The target is the flagellar FliJ protein from Enterococcus.

Target sequence: MDKELFGLRMKVEETEEELNELKKSVGEIPFAYEACQKAINQQKEIWERVLHFSKGTDSERQVYQKLEALEDKQRKFTRAFSMADEEIEKELADRKARYERAEQLFEKGRREVLDENNV

Starting minibinder: MKKFKIKKFKIDKKELEGLDDVEKQALKGLALIINILKNILVEELNDDDDDDDDDKKKKKKKIKKLKKIIKFMKKLVKDIIEEAED

The two are predicted to dock like this:
Amino acid sequence: MDKELFGLRMKVEETEEELNELKKSVGEIPFAYEACQKAINQQKEIWERVLHFSKGTDSERQVYQKLEALEDKQRKFTRAFSMADEEIEKELADRKARYERAEQLFEKGRREVLDENNV
Amino acid sequence: MKKFKIKKFKIDKKELEGLDDVEKQALKGLALIINILKNILVEELNDDDDDDDDDKKKKKKKIKKLKKIIKFMKKLVKDIIEEAED
């Protein structure tokens, strides 16, 4: 009986650790995303000013091509983030469910021991 | 005993030397996410609890999707590095 409760407690600890490890890693994603978006937006602002002064000159086409490349990079990065975020959110939900089930099984086992001992 | 180990995705310092700040930040973000997804993939590959055919099928679909996303993101990294050479 103590052996079964110990096994259930170890499962709770294992699933909690797995959940927390992912949570810790995922917590860095917003900072990485924001830093990249800020850098892209700052470059876009610079090249938009360059475009304003290049209007009607030989350089206008090359400046416009640079802005289009920045927009394309931004779209590709955002899509990659979105695809990964979907899978990571699914994995977080799965790890949370495993933890909650392990905790329910431990709590049920603990209550059964208490009921047997009339405490 | 299954022994899939995580090998972290890294970008060589030499490949970074030619990149502007935008490219470096994008690669840093992609590398972070690639490594999170690789960790999830390795954990799934090392999970031996699948005894029935339905669980094996779901696990196989998850592994395939994770590999596909990781491959897409690695290609994006490669494309960014190659564009910097131009």

All structures and effects described here come from computation, not from experiment.

The first step mutates the binder with L37→F/K62→E/I69→V/F72→H, and computed binding goes down. On the binder's second helix, K62 formed a salt bridge with target E91, whereas E62 sets like charge against like. V69 loses hold of target M83 and E87, and H72 lets go of target A80. On the first helix, F37 adds a contact with target E87, but as the binder shifts, the losses appear to outweigh it.

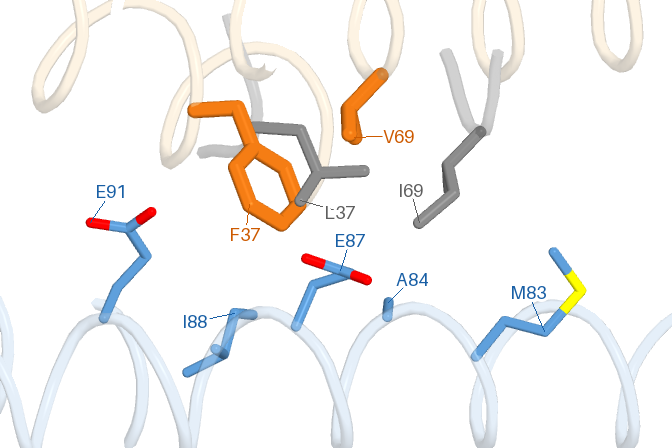
L37→F and I69→V near target M83, E87 and I88, with old side chains in gray, new ones in orange and target residues in blue. Each close-up shows one of several predicted models, with close polar atoms joined by dashes; the description keeps to bonds found in a majority of the models.

Q25→R/I40→L/K65→P/F72→N underperforms the starting design by a wide margin in silico. R25 only grazes target C36, L40 loses target L22, and N72 keeps little of the phenylalanine's contact with target A80 and M83. P65 gives up a salt bridge to target E87 and puts a helix-breaking residue in the second helix, a likely further cost.

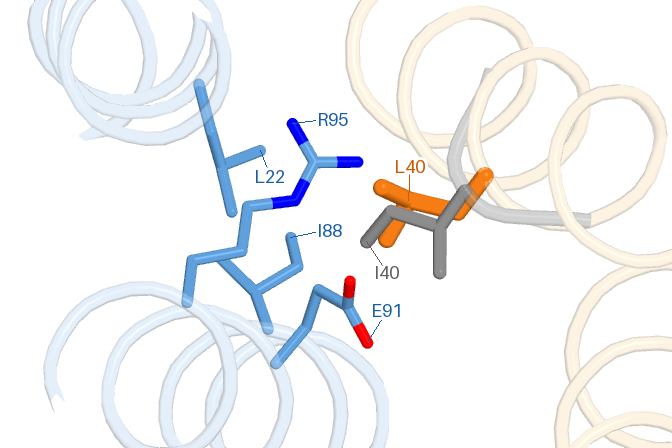
I40→L with target L22, I88, E91 and R95.

With E23→W/L37→R/N39→Q/M73→I, computed binding falls steeply. W23 trades a salt bridge to target K73 for contact with that residue and target L70. R37 pairs with target E87 and hydrogen-bonds to the backbone of target M83, but abandons target I88. Q39 stays peripheral, and I73 still meets target A80. The new polar bonds may not repay the cost of placing a charge on a nonpolar patch.

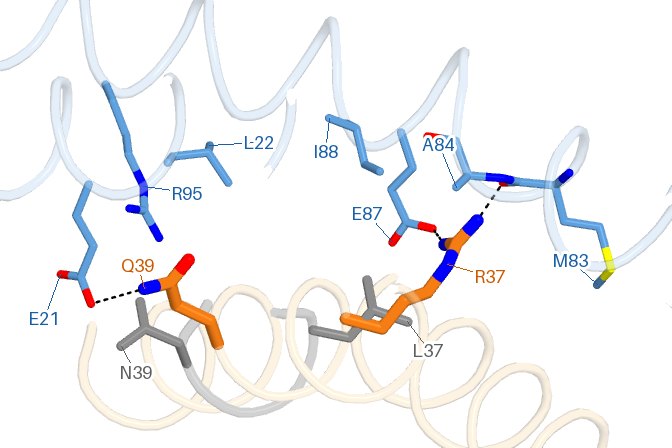
L37→R and N39→Q with target L22, M83, E87, I88 and R95.

I40→W/E43→W gives a much poorer predicted binder. W40 leaves target L22 and E91 for I88, while W43 rests against target E18 and R95, removing a repulsion from target E18 and E21. These contacts do not explain so large a loss, though two bulky rings a helical turn apart may be hard to accommodate.

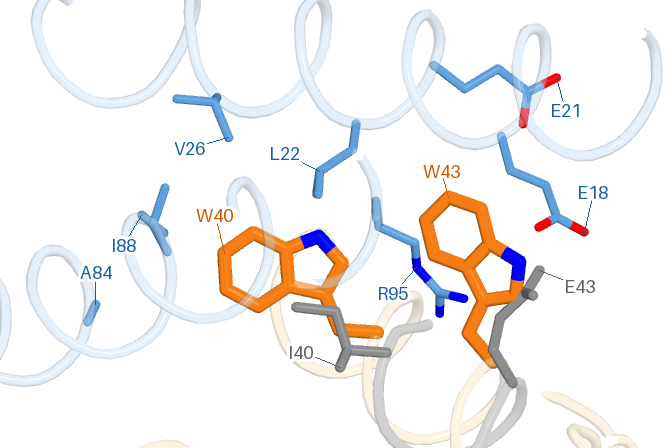
I40→W and E43→W with target E18, L22, I88 and R95.

L32→F/L37→F/F72→Y/E83→M outperforms the starting design in silico and becomes the incumbent. Near the end of the second helix, E83 hardly reached target K73, but the flexible, nonpolar methionine nestles among target A39, I40, Q43, L70 and K73. F37 extends from target I88 to A84 and E87, F32 exchanges target I29 for S25, and Y72 retains target M83. Filling the pocket at position 83 is a plausible source of the gain, although no mutation is tested alone.

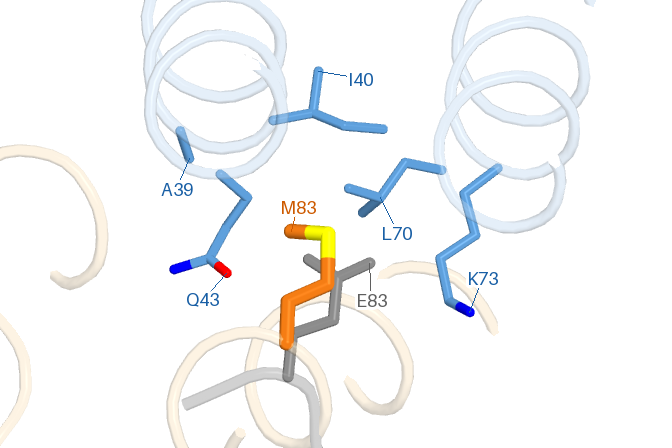
E83→M with target A39, I40, Q43, L70 and K73, the old binder overlaid on the new pose.

I69→R/L76→H drastically underperforms this incumbent in silico, and the complex can no longer be modelled reliably. Binder I69 lay against target M83, A84 and E87, and binder L76 against target K76, F77, A80 and F81. There are no trustworthy new contacts to compare, but charged or polar groups probably suit this largely hydrophobic stretch badly.

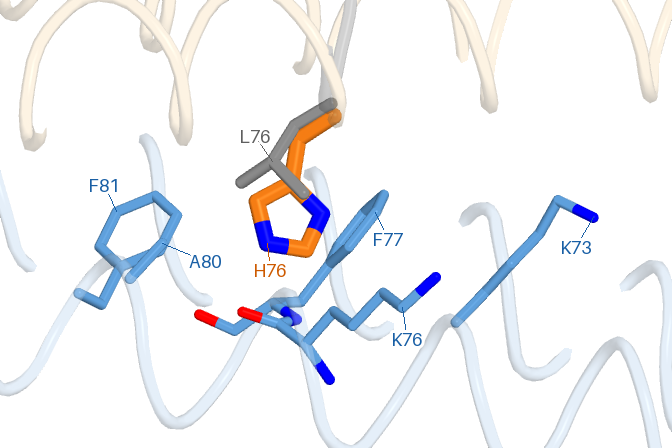
L76→H with target K76, F77, A80 and F81, the variant overlaid on the earlier design's pose.

Computed binding drops sharply with G29→F/D79→N. Where the first helix had a glycine just brushing target A32, a ring now meets target A32, Y33, F77 and F81. N79 loses the aspartate's contact with target K73. The binder moves, its V22 leaving target K38 and Q42, so the ring may be gaining contacts by wedging the partners out of their former fit.

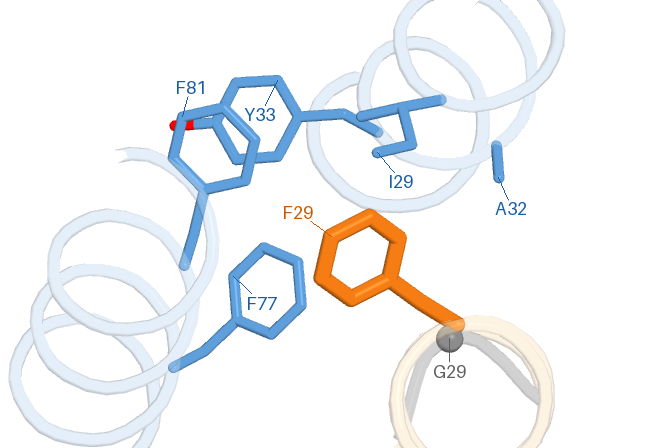
G29→F with target A32, Y33, F77 and F81, the old binder overlaid on the new pose.

The next step, A26→F/L76→A, yields a poorer predicted binder. A26 sat against target A35 and C36, while F26 reaches target C36, I40, K73, Q74 and F77 from a displaced position. A76 retains only a faint touch on target A80. Added bulk on one helix apparently fails to compensate for the hollow left on the other.

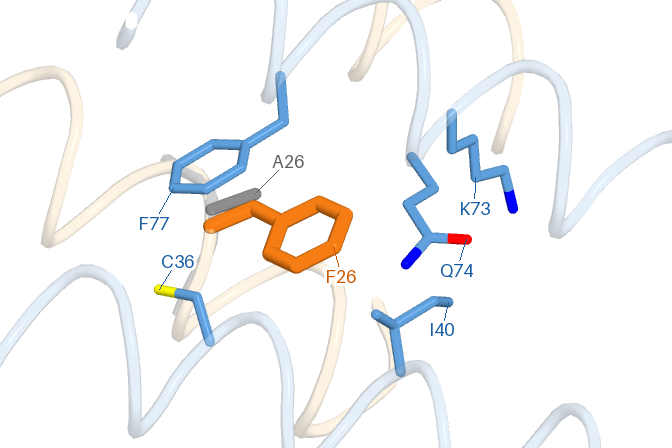
A26→F with target C36, I40, K73 and F77, the old binder overlaid on the new pose.

D20→N/F37→L/E43→A/D86→N leaves computed binding about level, and the incumbent stays. L37 touches only target I88, which binder I36 and I40 now also reach, perhaps making up for the missing ring. A43 sheds both a salt bridge to target R95 and a repulsion from target E91, changes that may cancel. N20 remains marginal near target Q42, and the terminal N86 gives up a salt bridge to target K66.

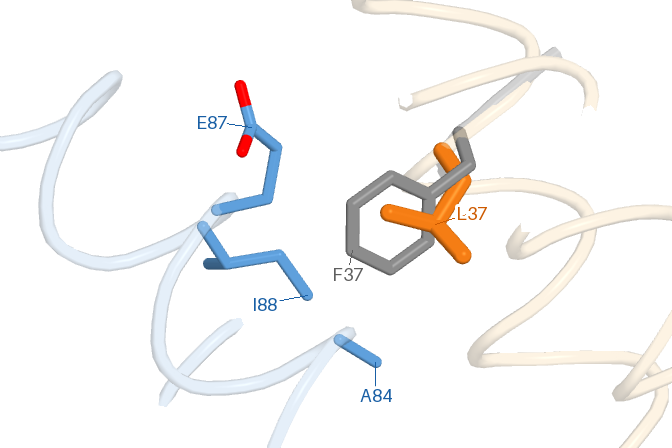
F37→L with target A84, E87 and I88.

I33→L/I40→V underperforms in silico, conservative as both mutations are. L33 keeps target I29 and F81 but loses A32, and V40 still touches target E91. On the other helix, binder L76 loses target K76, A80 and F81, suggesting that small changes of shape can loosen packing some distance away.

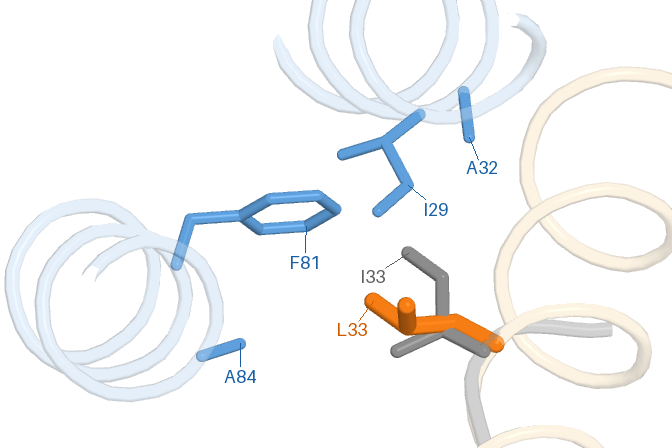
I33→L with target I29, A32, F81 and A84.

G29→T/I33→L/I69→V/D86→N roughly matches the incumbent in silico and is not kept. T29 meets target A32, Y33 and F81, and L33 exchanges target A32 for A84. V69 scarcely reaches target E87, N86 leaves target K66, and the binder repositions. Position 29 thus seems to have room for a modest side chain. L33 and V69, both seen in earlier setbacks, are tolerated in this combination.

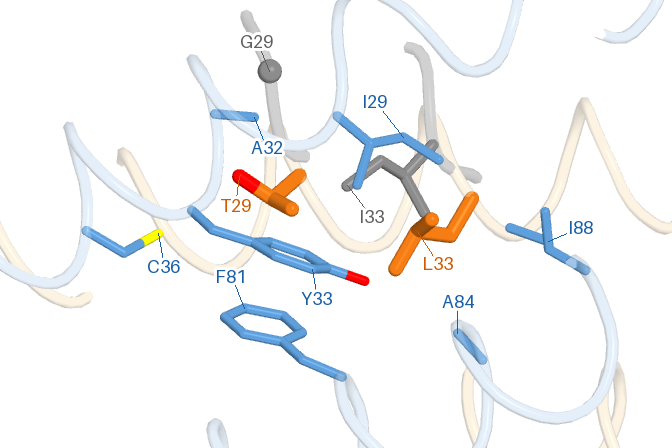
I33→L and G29→T with target I29, A32, Y33, F81 and A84.

Computed binding is essentially unchanged by E43→D/L76→V, which is also set aside. D43 preserves the salt bridge to target R95 without the repulsion from target E91. The shorter V76 holds target K76 and A80 but not F77 or F81, and the binder settles differently. Better charge placement may be offsetting thinner packing.

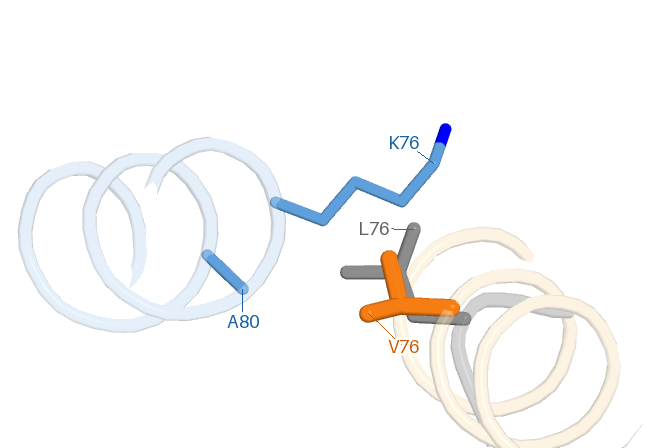
L76→V with target K76 and A80, the old binder overlaid on the new pose.

A26→L/L30→V/M73→I/A84→L makes a far poorer predicted binder. L26 keeps target C36 but loses A35, V30 moves from target C36 and F81 to F77, and I73 surrenders target A80 and F81. L84 adds only a glancing contact with target Q43. Both helices lose part of their grip on target F81 as the binder shifts, perhaps because these β-branched side chains lack the reach of leucine and methionine.

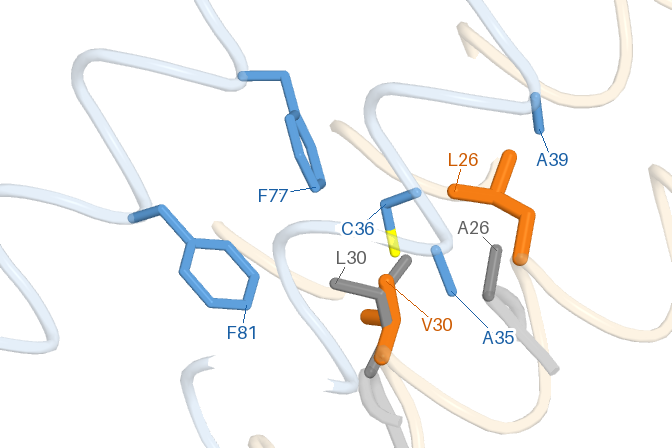
A26→L and L30→V with target A35, C36, F77 and F81.

I80→Y/D86→Y makes little difference in silico, so the incumbent stands. In a shifted arrangement, Y80 keeps the isoleucine's contact with target F77 and adds K73, while Y86 loses the salt bridge to target K66. That bridge has now been removed repeatedly without a net penalty, so it is probably dispensable.

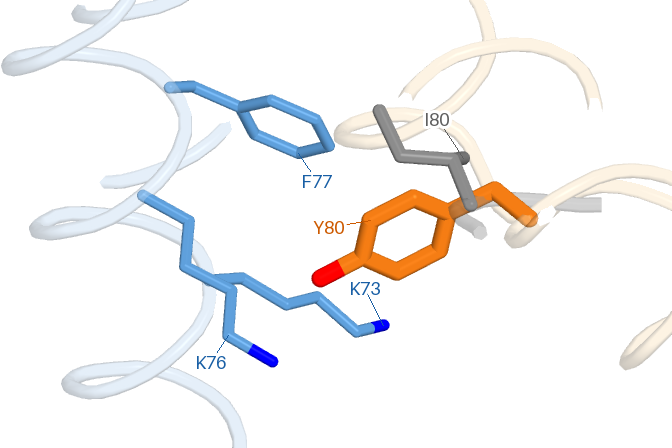
I80→Y with target K73 and F77, the old binder overlaid on the new pose.

With I36→Y/M83→V, computed binding goes down severely and no dependable placement of the binder emerges. Binder I36 lay against target S25, where tyrosine may be too large. Valine at position 83 is probably too short to span the pocket between target I40 and L70 as methionine did. Either mutation, or both, could be responsible.

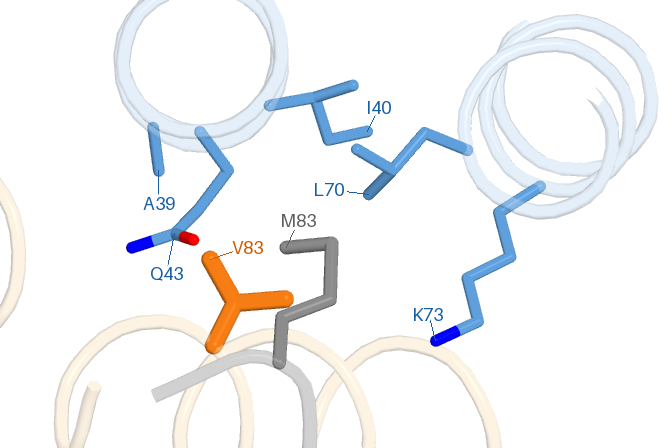
M83→V with target A39, I40, Q43, L70 and K73.

E23→D/I36→V/K62→F/L66→A falls far below the incumbent in silico. The binder moves and D23 gains a salt bridge to target K73, but V36 only skims target S25 and V26. F62 forfeits the salt bridge to target E91, and A66 no longer reaches target E87. An uncharged ring seems a poor partner for this acidic surface, and the shortened side chains probably loosen the fit further.

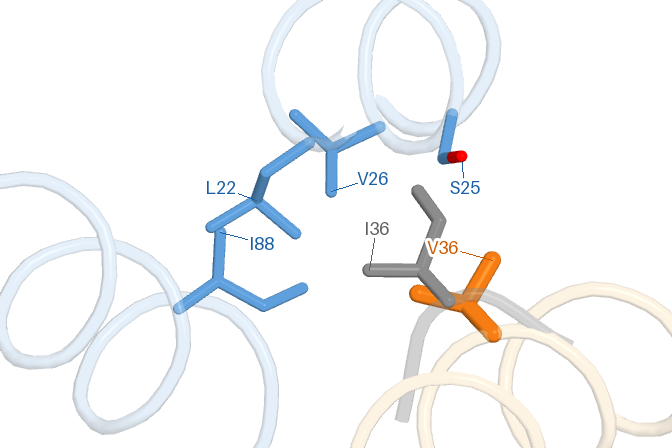
I36→V with target L22, S25, V26 and I88.

K62→R/L76→M raises computed binding and becomes the incumbent. Lysine paired only with target E91, whereas arginine's broad guanidinium group forms salt bridges with target E87, E91 and D94. M76 releases target K76 but preserves the hydrophobic contacts with target F77, A80 and F81. Elsewhere, binder D20 gains a hydrogen bond to target Q42, and binder Y72 reaches target A80. The wider charge network is an appealing explanation, though methionine may share the credit.

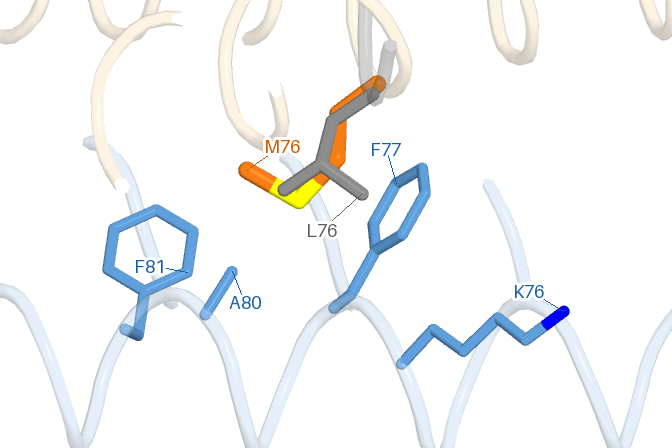
L76→M with target K76, F77, A80 and F81.

This design is the best predicted binder overall, carrying L32→F/L37→F/K62→R/F72→Y/L76→M/E83→M relative to the start.

Final sequence: MKKFKIKKFKIDKKELEGLDDVEKQALKGLAFIINIFKNILVEELNDDDDDDDDDKKKKKKRIKKLKKIIKYMKKMVKDIIEMAED

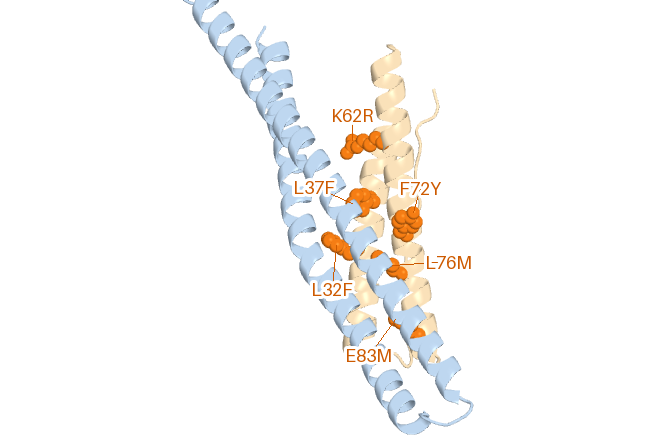
The final complex, with the target in pale blue, the binder in pale orange and side chains that differ from the start as orange spheres.

The predictions favor a binder that covers FliJ's helical surface with well-fitted nonpolar side chains. Binder L30, I33, M73 and M76 surround target F81, while I69 and Y72 cover target M83. Position 76 does best with methionine or leucine, with valine tolerated in one combination, and position 37 suits phenylalanine or leucine against target I88. Beyond this core, the favored design has a long hydrophobic residue at position 83, reaching target I40 and L70, and a positive charge at position 62, preferably arginine, facing target E87, E91 and D94. Binder positions 43, 80 and 86 appear more forgiving.

Since mutations always came in groups, the cautions are inferences too. The predictions favor keeping isoleucine at binder positions 36 and 40 and small residues at 26 and 29. They weigh against charged or polar groups in the hydrophobic core, proline within the helix, and an acidic or aromatic residue at position 62.